Researcher: The target is a DUF3168 domain-containing protein: MSSLIVEQRDRLAMRLRETLGGMAAVVTDDAQKARPQADRIAVLIEWPDIDYPTWGNDPETTWRVDLIAGTMATQARSLETIGKALDLIAGTDLCVIQARAVTFTLSGVGDLSAYQLTINPSDL

The starting nanobody, numbered sequentially along its chain, is: QVQLQESGGGLVQAGGSLRLSCAASGNISSITFMGWYRQAPGKEREFVAGILGSVTDYADSVKGRFTISRDNAKNTVYLQMNSLKPEDTAVYYCAAQEFDSPDEYWGQGTQVTVSS

Modeller: All structures and binding changes here are computed, not measured, and reflect how a model rates each variant's interface.

Researcher: The first mutant has serine in place of Gly53 and proline in place of Val55, both in the binder's CDR2. What happens?

Modeller: The starting design has no reliable pose, so neither original residue has known contacts. The pair is predicted to impair binding. The mutant's pose is also uncertain, and neither replacement can be singled out.

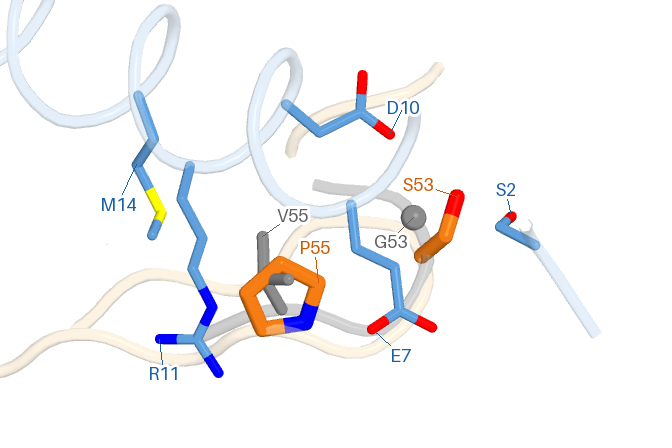
Ser53 and Pro55 with target Asp10, Arg11 and Met14; old side chains are gray, new ones orange and target residues blue. Only one of the repeated predictions is pictured each time, with dashes for its possible hydrogen bonds; the description keeps to bonds found in a majority of the models.

Researcher: And arginine in place of Gly53, alone?

Modeller: Predicted affinity is higher than at the start. Arg53 forms a salt bridge with Asp10 on a target helix, which probably helps anchor the loop despite the positive target Arg9 nearby. This becomes the baseline.

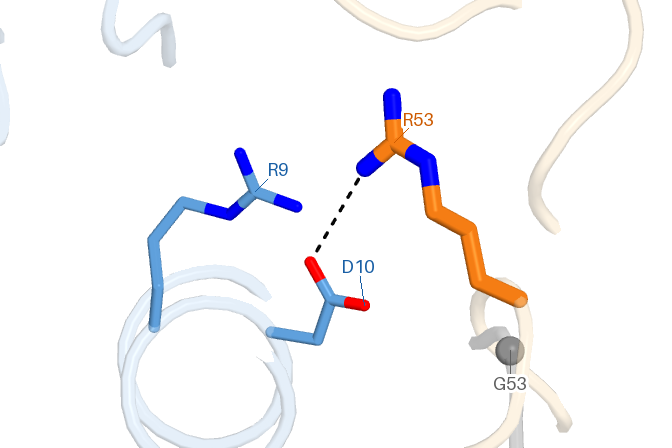
Arginine in place of Gly53, with target Arg9 and Asp10.

Researcher: What about proline in place of Ser54 with glutamate in place of Asp57, both in CDR2?

Modeller: Ser54 grazes target Ser2 and Glu7, while Asp57 rests against target Met14, near the negative Glu18. This mutant is a far poorer predicted binder, with no dependable pose. Proline may constrain the loop, or glutamate may be too long; their effects cannot be separated.

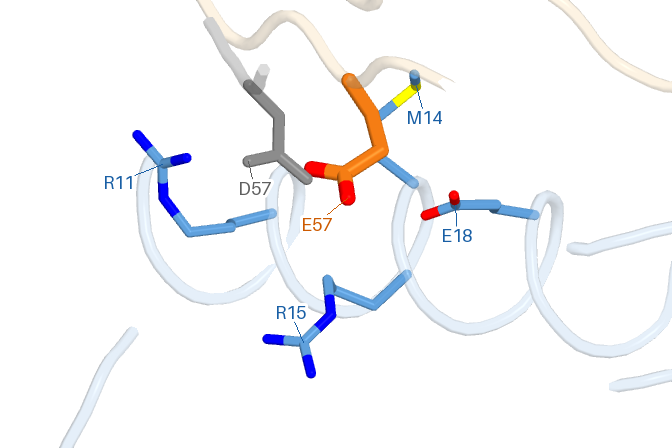
Glutamate in place of Asp57, with target Met14, Arg15 and Glu18.

Researcher: Suppose we only put serine in place of Asp57.

Modeller: That removes the charge near target Glu18 and shrinks the side chain touching Met14. Predicted affinity is lower, and the pose becomes uncertain. Whatever aspartate contributes seems to outweigh any repulsion from Glu18.

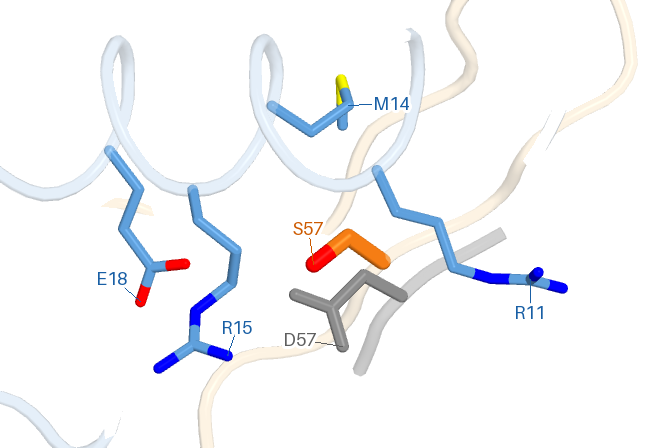
Serine in place of Asp57, with target Met14, Arg15 and Glu18.

Researcher: How does arginine in place of Leu52 fare?

Modeller: This CDR2 leucine lies against target Asp10 and Met14. The replacement is predicted to diminish binding sharply, and no clear pose emerges. Although arginine could pair with Asp10, the position probably needs compact, nonpolar packing against the methionine.

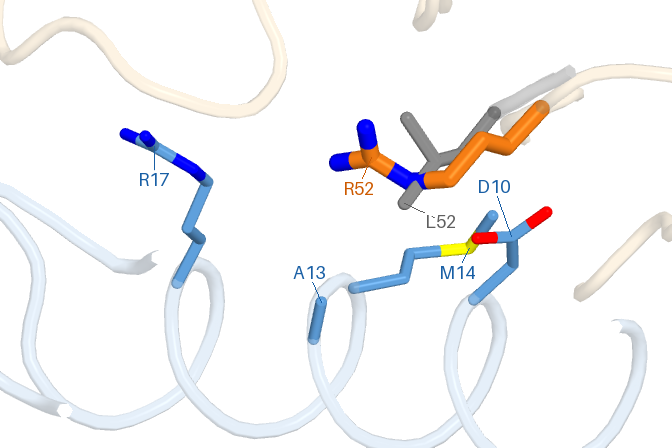
Arginine in place of Leu52, with target Asp10 and Met14.

Researcher: What does lysine in place of Asp57 do?

Modeller: It reverses the charge of the residue touching target Met14 and neighbouring Glu18. The mutant is far inferior by the score and lacks a trustworthy pose. The same helix carries Arg11 and Arg15, which may repel lysine and favor an acid.

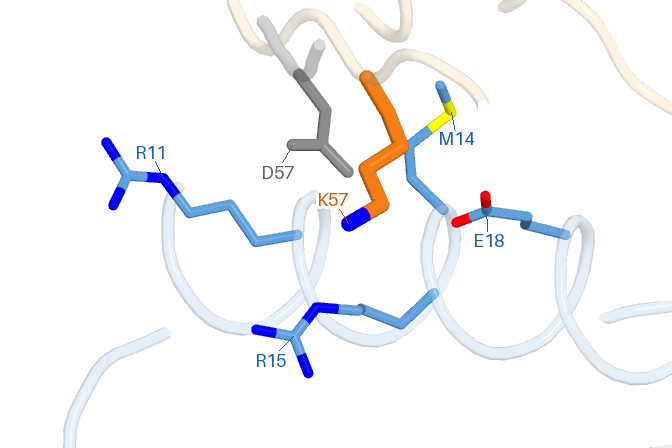
Lysine in place of Asp57, with target Arg11, Arg15 and Glu18.

Researcher: And leucine in place of Arg53?

Modeller: Arg53 pairs with target Asp10 and sits close to Arg9. Leucine is predicted to impair binding, leaving the pose unresolved. It cannot form a salt bridge, so charge probably matters here more than bulk alone.

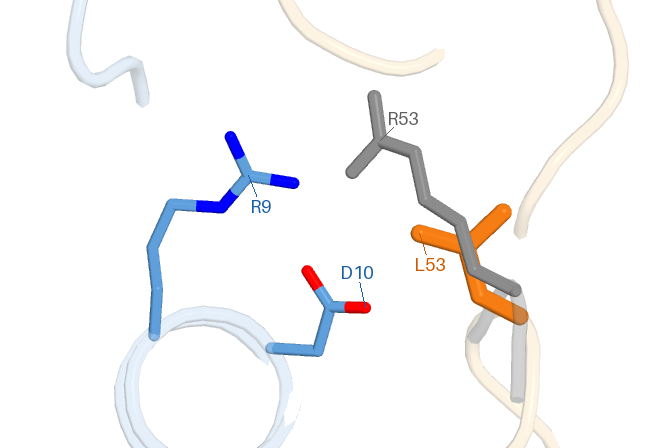
Leucine in place of Arg53, with target Arg9 and Asp10.

Researcher: Take tyrosine in place of Phe33, in CDR1, together with glycine in place of Arg53.

Modeller: The binder's Phe33 touches target Met14, and Arg53 holds the bridge to Asp10. Predicted affinity falls, and the binder has no reliable placement. Losing the bridge could be enough to explain this, so tyrosine's own effect is unknown.

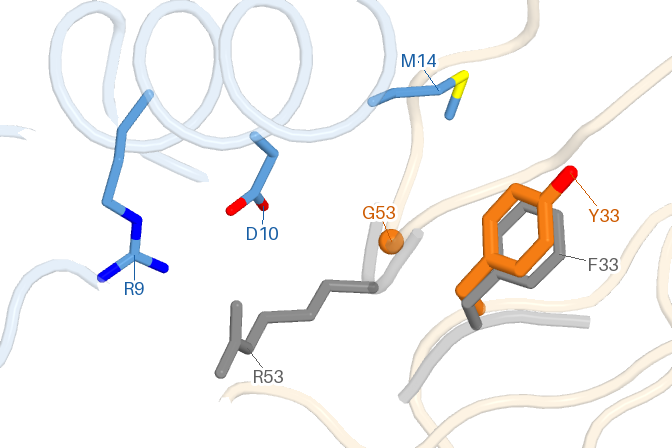
Tyr33 and Gly53 replacements, with target Arg9, Asp10 and Met14.

Researcher: In CDR3, what about isoleucine in place of Asp100?

Modeller: Asp100 hydrogen-bonds to Thr28 on a target strand and forms a salt bridge with target Lys33, packing against both, with the acidic Asp29 close by. Isoleucine makes a much poorer predicted binder, with no settled pose. Its hydrocarbon side chain can supply neither polar interaction, which is the likely cost.

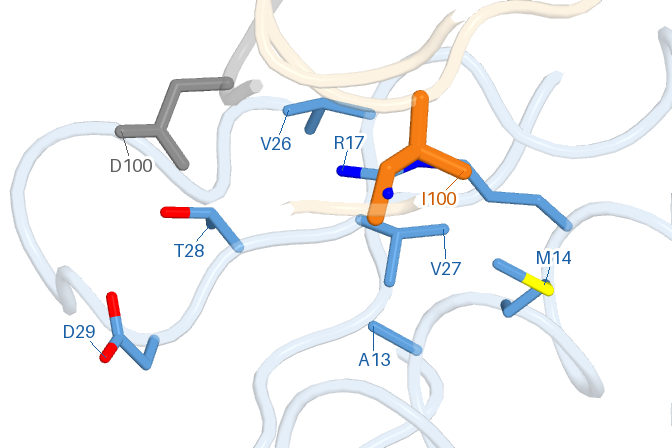
Isoleucine in place of Asp100, overlaid on the baseline pose, with target Val27, Thr28 and Asp29.

Researcher: What follows from glutamine in place of Gly50?

Modeller: This CDR2 glycine only brushes target Met14. The mutant is inferior by the score, and its pose is uncertain. An added side chain may crowd the methionine or neighbouring binder residues.

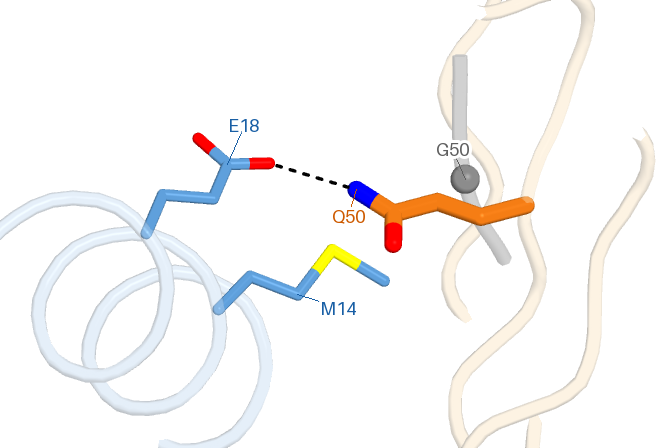
Glutamine in place of Gly50, with target Met14 and Glu18.

Researcher: And arginine in place of Asp100?

Modeller: The aspartate engages target Thr28 and Lys33, close to Asp29. Predicted affinity drops steeply, with no credible pose. Any attraction to Asp29 apparently cannot make up for facing Lys33 with a positive charge. Together with isoleucine, this suggests a need for a short acidic side chain.

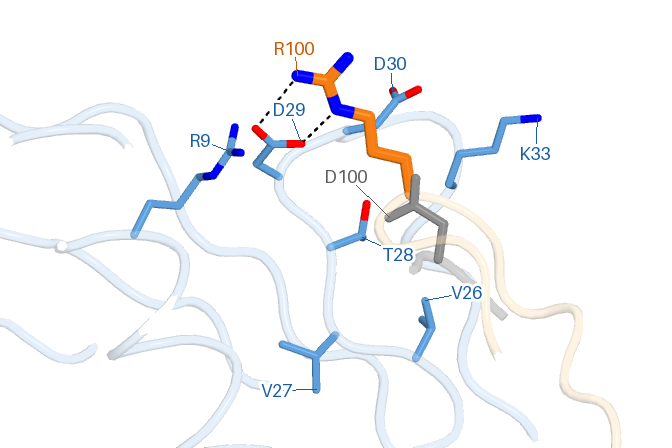
Arginine in place of Asp100, with target Thr28, Asp29 and Lys33.

Researcher: How about glutamine in place of Val55?

Modeller: Val55 nestles against target Asp10 and Arg11. The replacement is predicted to impair binding severely, and the pose is no longer defined. Those residues are charged, but their carbon portions may suit a compact, branched valine better than a long polar side chain.

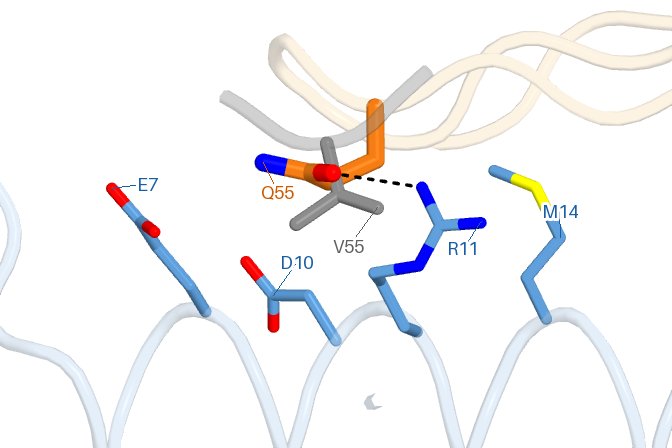
Glutamine in place of Val55, with target Asp10, Arg11 and Met14.

Researcher: Consider glycine in place of Ser30, in CDR1, with aspartate in place of Glu98, in CDR3.

Modeller: Neither original residue touches the target consistently. The pair is predicted to improve binding and joins Arg53 in the baseline. The new residues make no lasting contact either, but the binder's Phe99 gains a backbone-to-backbone hydrogen bond with target Val27, and Asp100 is no longer close to target Asp29. CDR3 may sit better along the strand, though neither replacement can take the credit alone.

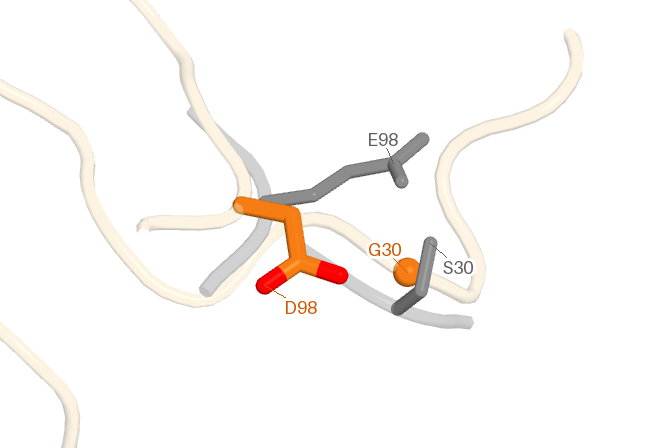
Gly30 and Asp98 replacements, with no target residue near enough to show.

Researcher: What about phenylalanine in place of Gln97?

Modeller: This CDR3 glutamine hydrogen-bonds to target Arg17. Predicted affinity is essentially unchanged. The ring packs against Arg17 instead, perhaps trading one contact for another of similar worth. The baseline keeps glutamine.

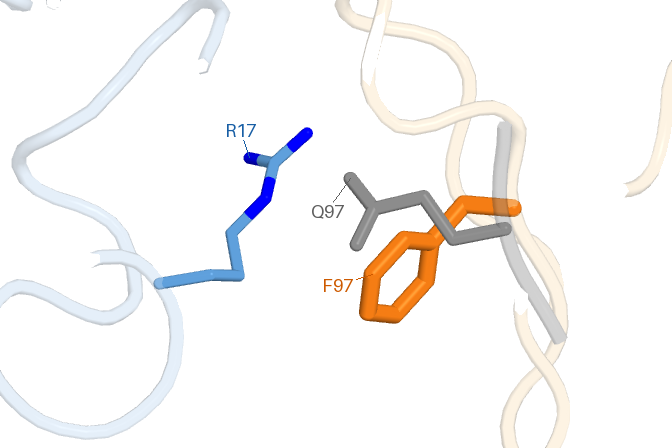
Phenylalanine in place of Gln97, with target Arg17.

Researcher: And phenylalanine in place of Gly50?

Modeller: The glycine still makes only glancing contact with target Met14. The replacement is predicted to diminish binding greatly, leaving no convincing pose. With both polar glutamine and nonpolar phenylalanine disfavored, lack of room is the likely explanation.

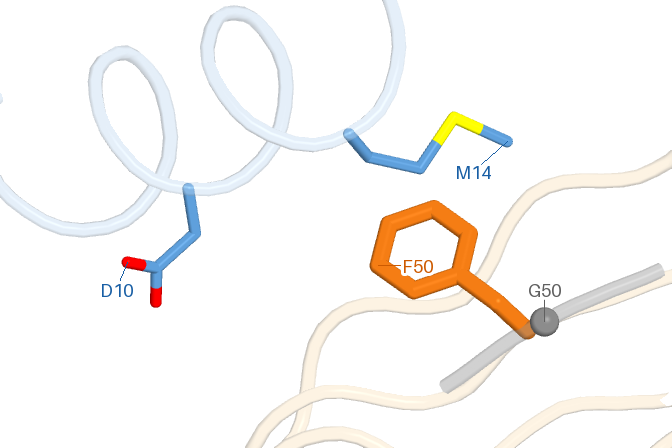
Phenylalanine in place of Gly50, with target Asp10 and Met14.

Researcher: What happens with asparagine in place of Thr32?

Modeller: Thr32, in CDR1, has no persistent target contact. This mutant is a far better predicted binder and becomes the baseline. Asn32 has no persistent contact either, and elsewhere the binder's framework Lys63 comes near target Arg15, a pairing of like charges. These contacts do not explain the gain; an effect on loop shape is possible.

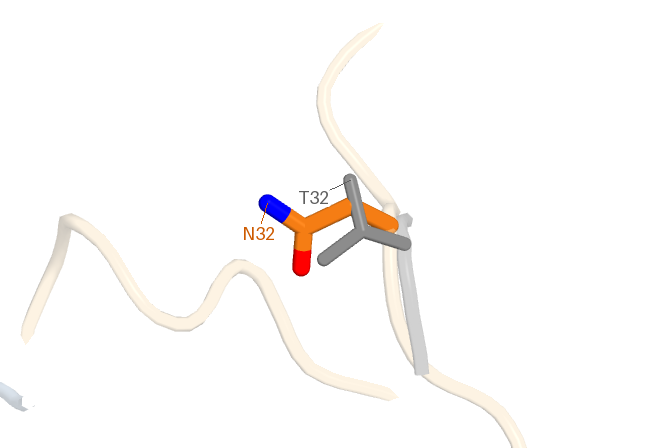
Asparagine in place of Thr32, with no target residue near enough to show.

Researcher: Which design is best overall?

Modeller: That last one, carrying Gly30, Asn32, Arg53 and Asp98. Its predicted affinity is far higher than the starting design's, and its modelled interface is moderately confident.

Its sequence is: QVQLQESGGGLVQAGGSLRLSCAASGNISGINFMGWYRQAPGKEREFVAGILRSVTDYADSVKGRFTISRDNAKNTVYLQMNSLKPEDTAVYYCAAQDFDSPDEYWGQGTQVTVSS

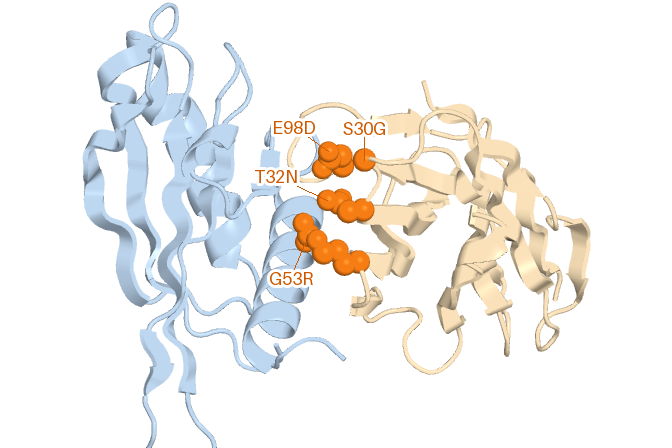
The final complex, with the target pale blue, the binder pale orange and side chains that differ from the start as orange spheres.

Researcher: What does this target want from a binder?

Modeller: The predictions favor nonpolar packing around target Met14, flanked by matched charges. The binder's Phe33, Leu52, Val55 and Phe99 all touch that methionine. Along the same helix, Arg53 pairs with target Asp10, and Asp57 forms a salt bridge with target Arg15 in the final model, which may explain the preference for an acid there. The binder's Thr56 adds a backbone hydrogen bond to Arg11, and framework Phe47 rests on Glu18.

At the target strand, the predictions favor the backbone bond from Phe99 to Val27, and an aspartate at binder position 100, which hydrogen-bonds to Thr28 and lies against Lys33 even though target Asp29 is close again in the final model. The binder's Pro102 packs against Ala25 and Gln37.

They disfavor added bulk at binder position 50, long polar or charged side chains at 52 and 55, losing the arginine at 53, and removing or reversing the negative charge at 57 or 100. Position 97 accepts glutamine or phenylalanine. Loop residues without direct contacts also deserve attention, since Asn32, and Gly30 with Asp98, improve predicted binding.